# Fitting a nanobody to a bacterial ABM domain

An arginine stands out on one helix of this site, offering both a positive charge and a long stem to pack against. It belongs to the target, a bacterial ABM domain-containing protein, and the binder is a 124-residue nanobody. All structures and effects on binding here are computed estimates, which only experiments could confirm.

Target sequence: MLNIDTKQLLVVNHFEITENSQASVEALFTASEARKSLKHAVLYKGLSDNRYVLLYEVADFAEWQAKLESAAYREFVQELTPYLASDFHQEIAGLVEAVRDRETLAPTTPFMQLRHIEVPLSGIEPYLDWRRRRIFEYVKKNDLVGSFLAFHSVVSTTPGVLFVVEFSHDPVEYRNSFLTPEYQVIIKEAGHDHIKGGLNTVEYQLAVAPLALQSSH

Starting nanobody: QVQLVESGGGLVQPGGSLRLSCAASGFTFSIRVMAWFRQAPGKEREGVSWLNNIGGSTTYVDSVKDRFTISRHNANNTVYLQMNMLKPEDTAIYYCAADDNDEIPLFDFFYKYWGQGTQVTVSS

Residues are numbered sequentially along each chain, without an antibody numbering scheme. Each candidate is built from the running best and compared with it.

## CDR3 beside the target's strand

Problem: What does D102->E, in the nanobody's CDR3, do to the starting design?

Solution: It is predicted to be harmful. D102 pairs its backbone with the target's T201, packs against V202 and E203, and hydrogen bonds to R175 and the E203 backbone. With glutamate, the model finds no reliable pose. The charge is unchanged, so the extra length probably spoils a close fit.

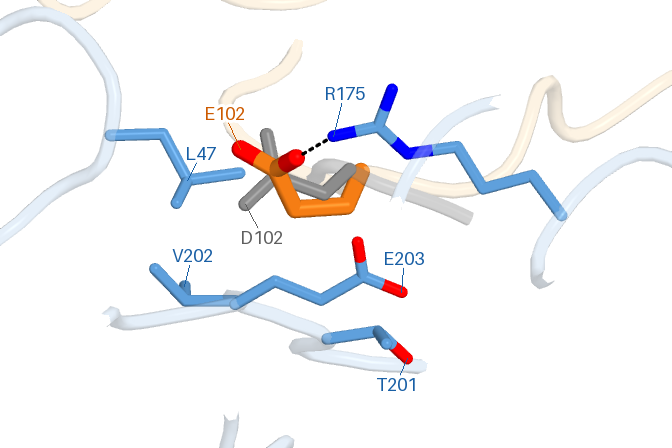
D102->E near target R175, T201, V202 and E203, with the old side chain gray, the new one orange and target residues blue. Dashes in these pictures mark polar contacts in a single prediction; only those that persist from model to model count as bonds in the text.

Problem: How does D102->K fare at the same position?

Solution: This candidate is less likely to bind, by the model. Lysine removes a like-charge pairing with the target's E203, yet no dependable pose emerges. Longer side chains of either charge do worse, suggesting that aspartate's compact shape matters. The starting design remains the running best.

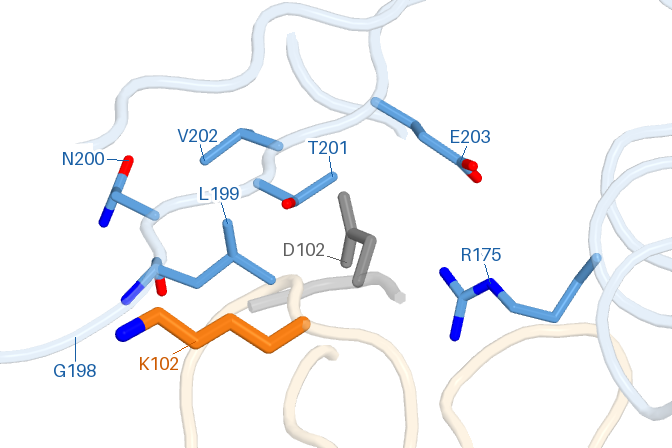
D102->K laid onto the earlier design's pose, near target R175 and the stretch from G198 to E203.

## The helical face and the flanking loops

Problem: What follows from pairing N53->L in CDR2 with L106->F in CDR3?

Solution: The pair is expected to help, and both substitutions are carried forward. The nanobody's N53 only grazes target S48, and L53 has no lasting contact. L106 only brushes target Q184, whereas the larger F106 rests against both L179 and Q184.

Nearby, the nanobody's F107 gains Q184 and its E103 trades a hydrogen bond with Q113 for one with Y183, while P105 loses I187 and F110 loses I195. Fuller coverage of the helical face is a plausible explanation, but neither substitution is tested alone.

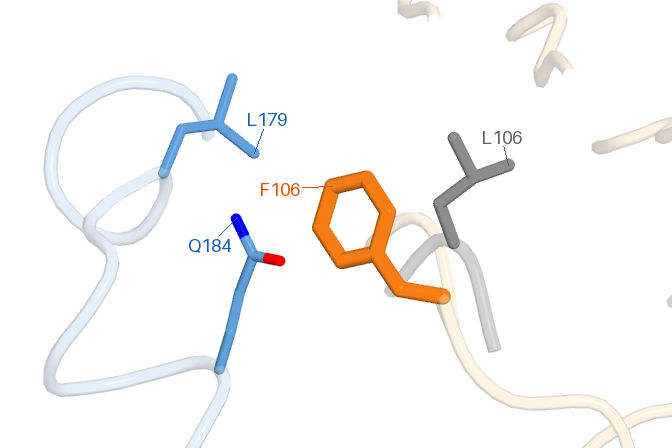
L106->F beside target L179 and Q184.

Problem: What is the effect of F107->D in CDR3?

Solution: It is predicted to be very harmful, and F107 stays. The ring lies across the target's Q184, I187 and K188, and the aspartate variant has no trustworthy pose. A small charged group probably cannot replace that packing in this design, especially over the nonpolar I187.

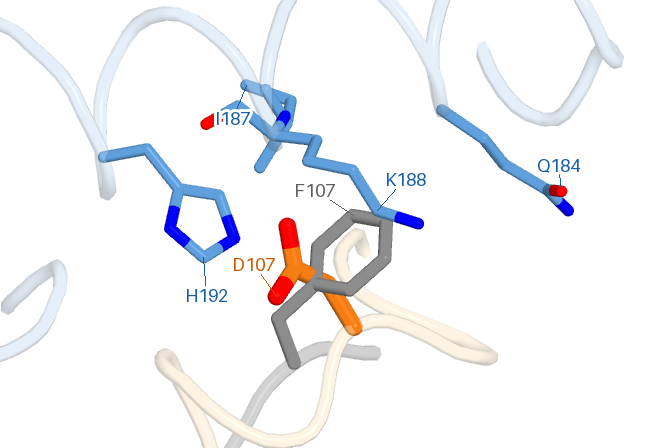
F107->D with target Q184, I187, K188 and H192.

Problem: How does the design respond to F29->S in CDR1?

Solution: The substitution is expected to hurt badly and is dropped. F29 has no steady hold on the target, so contacts do not explain why the serine variant lacks a credible pose. Phenylalanine here commonly points into an antibody's core, and it may support the shape of CDR1.

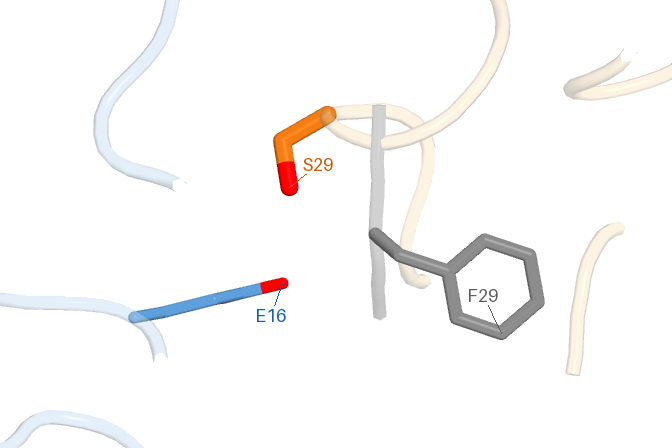
F29->S laid onto the earlier design's pose, with target E16.

Problem: What does S57->T do in CDR2?

Solution: It is predicted to be harmless, with no clear benefit, so the running best is unchanged. Serine makes no persistent contact here, and threonine, larger by a methyl group, just skims the target's V172, N176 and L179. Meanwhile, the nanobody's I54 loses its packing on S48, and F106 loses L179. These small changes may offset each other.

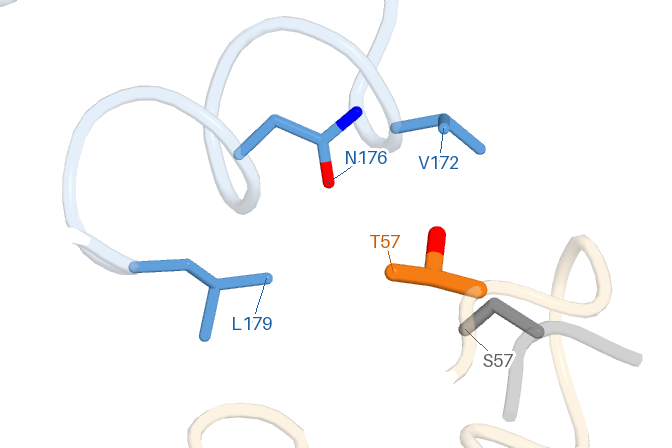
S57->T near target V172, N176 and L179.

## Around the target's arginines

Problem: What happens with P105->Y in CDR3?

Solution: The candidate is more likely to bind, by the model, and becomes the running best. P105 has no stable contact at this stage. Tyrosine packs against the target's I187 and L199 and hydrogen bonds to R115 and T201, so its ring and hydroxyl appear well matched to a nonpolar patch with polar neighbors.

New backbone hydrogen bonds also link the nanobody's I104 and F106 to Q184, and I54 to R175. Removing proline may let the loop settle differently. F107 no longer packs on I187.

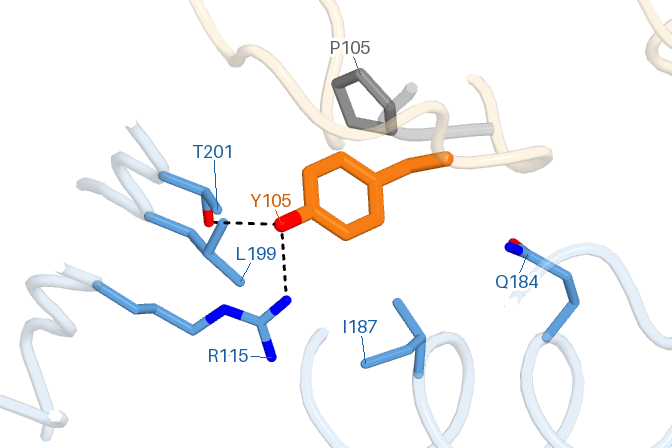
P105->Y among target R115, Q184, I187, L199 and T201.

Problem: How do S30->R and R32->K work together in CDR1?

Solution: Together they are predicted to be helpful, and both are kept. Like R32, the nanobody's K32 forms a salt bridge with target D49 while sitting near the positive R51, and it adds a hydrogen bond to S48. Position 30 makes no consistent contact as either residue. Elsewhere, the nanobody's I54 and E103 gain packing against R175. Lysine may fit this loop of the target more neatly, though the credit cannot be divided.

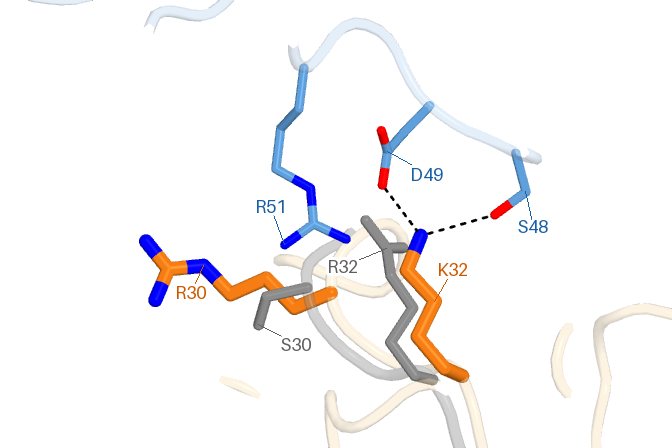
R32->K and S30->R with target S48, D49 and R51.

Problem: What comes of D100->Y in CDR3?

Solution: The design becomes far less likely to bind, by the model, so D100 stays. Aspartate makes only glancing contact with target T201, and the tyrosine variant has no convincing pose. So slight a contact does not account for the loss. A bulky ring might crowd the strand or disturb the fold of CDR3.

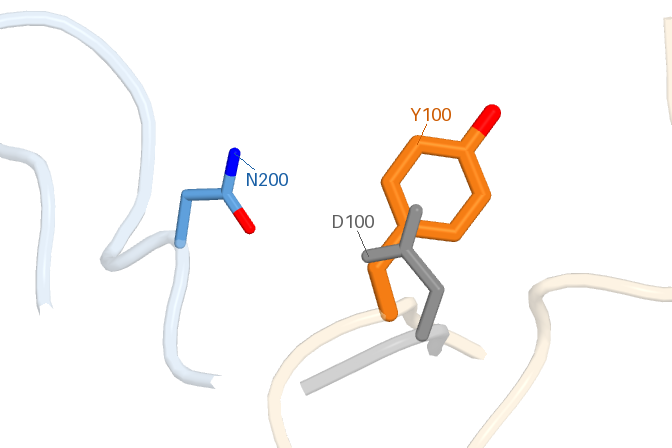
D100->Y near target N200.

Problem: What results from I54->E in CDR2 combined with F110->N in CDR3?

Solution: The combination is expected neither to help nor to hurt, and it is not adopted. I54 packs on the target's S48 and R175. E54 packs on L47 instead, keeps the backbone hydrogen bond to R175 and adds a salt bridge with it.

F110 covers target I187, G198 and L199, whereas N110 packs only on G198 and hydrogen bonds to the L199 backbone. The nanobody's D102, Y105 and F109 also gain contacts with R175, T201 and I187, respectively. The gains may balance the lost nonpolar packing, but the separate effects are unknown.

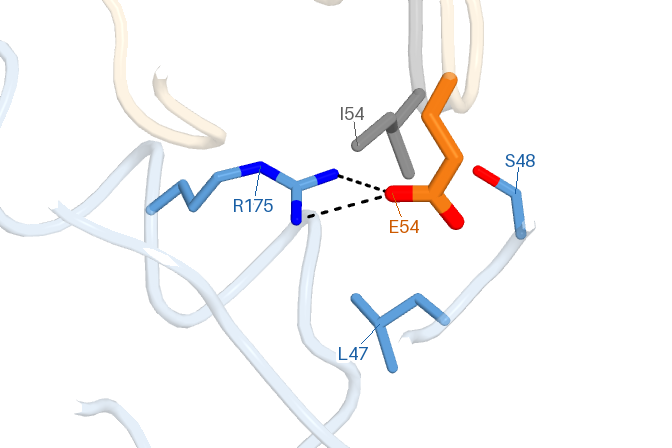
I54->E beside target L47, S48 and R175.

## CDR3 between strand and helix

Problem: How does a candidate with Y105->R and F107->H compare?

Solution: It is expected to hurt severely, and neither substitution is kept. Y105 bridges the target's I187, L199, R115 and T201, while F107 leans on Q184 and K188. The variant yields no reliable pose. Arginine would bring positive charge toward R115, and histidine offers a smaller, more polar ring, so either could contribute.

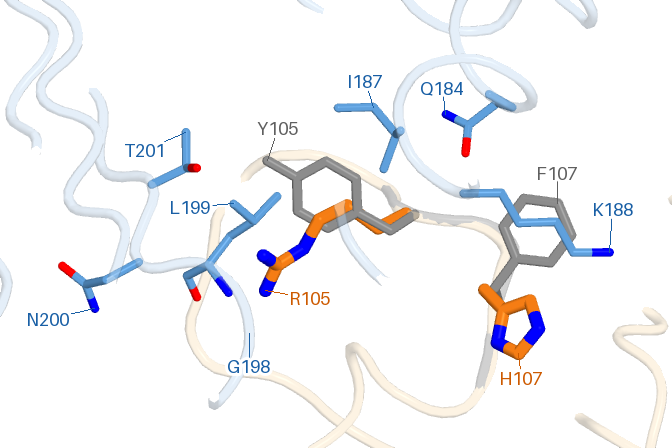
Y105->R and F107->H laid onto the earlier design's pose, near target Q184, I187, K188, L199 and T201.

Problem: What about N101->P together with F109->H?

Solution: This pair is predicted to be strongly harmful and is set aside. N101 packs on target T201 and hydrogen bonds to the backbone of L199 and T201, and F109 lies against G191. No dependable pose remains after the change. Proline cannot donate hydrogen bonds and restricts the backbone, while histidine may cover the glycine less well. Which matters more is unresolved.

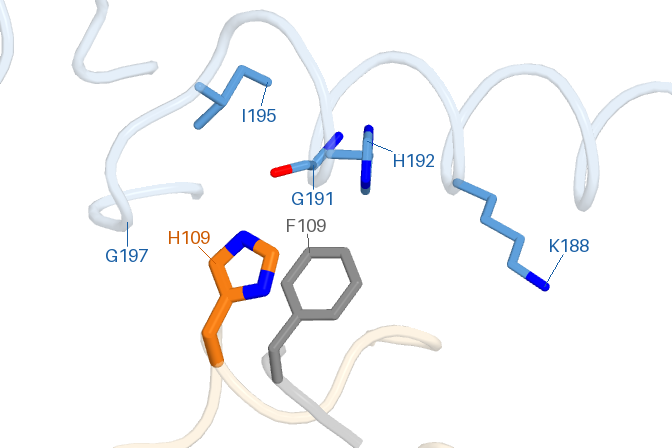
F109->H near target K188, G191, H192 and I195.

Problem: What does F107->D do in the present running best?

Solution: Here it is predicted to be helpful, and it is carried forward. F107 packs on the target's Q184 and K188. D107 gives up Q184 but packs against K188 and H192, with a salt bridge to the lysine and a hydrogen bond to the histidine. The nanobody's R30 also gains a salt bridge with E16, though it approaches the like-charged R51, and F110 loses G198.

The same substitution is predicted to be very harmful before P105->Y, S30->R and R32->K are in place. A likely reason is that Y105 now covers I187, freeing position 107 to pair with polar residues.

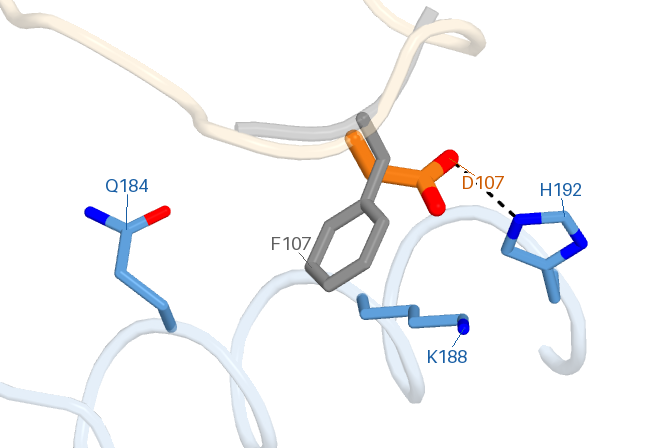
F107->D with target Q184, K188 and H192.

Problem: What is the effect of F106->N in CDR3?

Solution: By the model, this candidate is less likely to bind, so F106 stays. Both residues pack against target Q184 and reach it with a backbone hydrogen bond, although the nanobody's I54 loses its packing on R175 in the variant. The contacts explain little, but the larger ring may cover more surface or steady the loop.

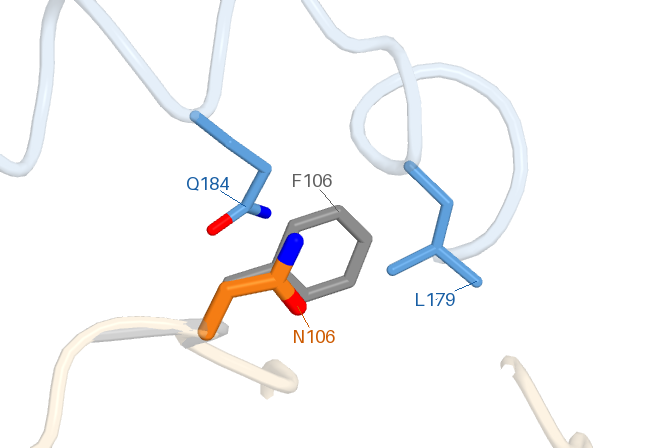
F106->N beside target L179 and Q184.

## The assembled interface

The overall best carries S30->R, R32->K, N53->L, P105->Y, L106->F and F107->D. It has a confidently modelled interface and is predicted to be far more likely to bind than the start.

Final nanobody: QVQLVESGGGLVQPGGSLRLSCAASGFTFRIKVMAWFRQAPGKEREGVSWLNLIGGSTTYVDSVKDRFTISRHNANNTVYLQMNMLKPEDTAIYYCAADDNDEIYFDDFFYKYWGQGTQVTVSS

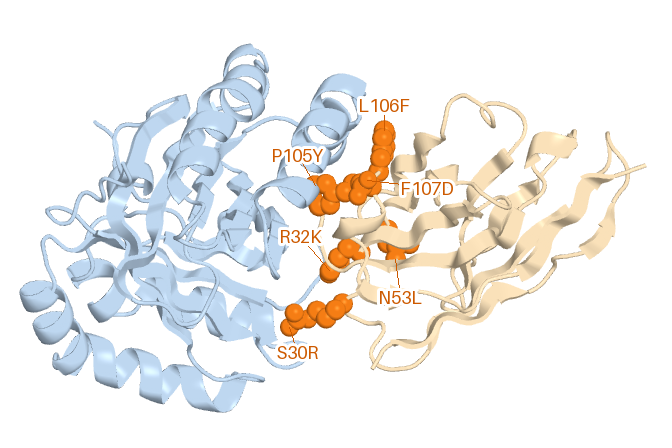
The final complex, with the target pale blue, the nanobody pale orange and side chains that differ from the start as orange spheres.

## What this target wants

The predictions favor an interface carried mainly by CDR3. Against the target's strand, they favor keeping N101 and the short D102 for hydrogen bonding, with E103 paired to target R115. Position 105 suits a tyrosine that covers I187 and L199 while reaching R115 and T201, and position 106 suits a phenylalanine against Q184. With I187 covered, aspartate at 107 complements K188 and H192.

At the edges, the favored design places positive CDR1 residues opposite the target's E16 and D49, I54 against R175, and F109 and F110 over the helix around G191. The predictions argue against long side chains at 102, a bulky ring at 100, asparagine at 106, and the paired substitutions tried at 105 and 107 or at 101 and 109. They also favor keeping F29, even though it has no steady contact with the target.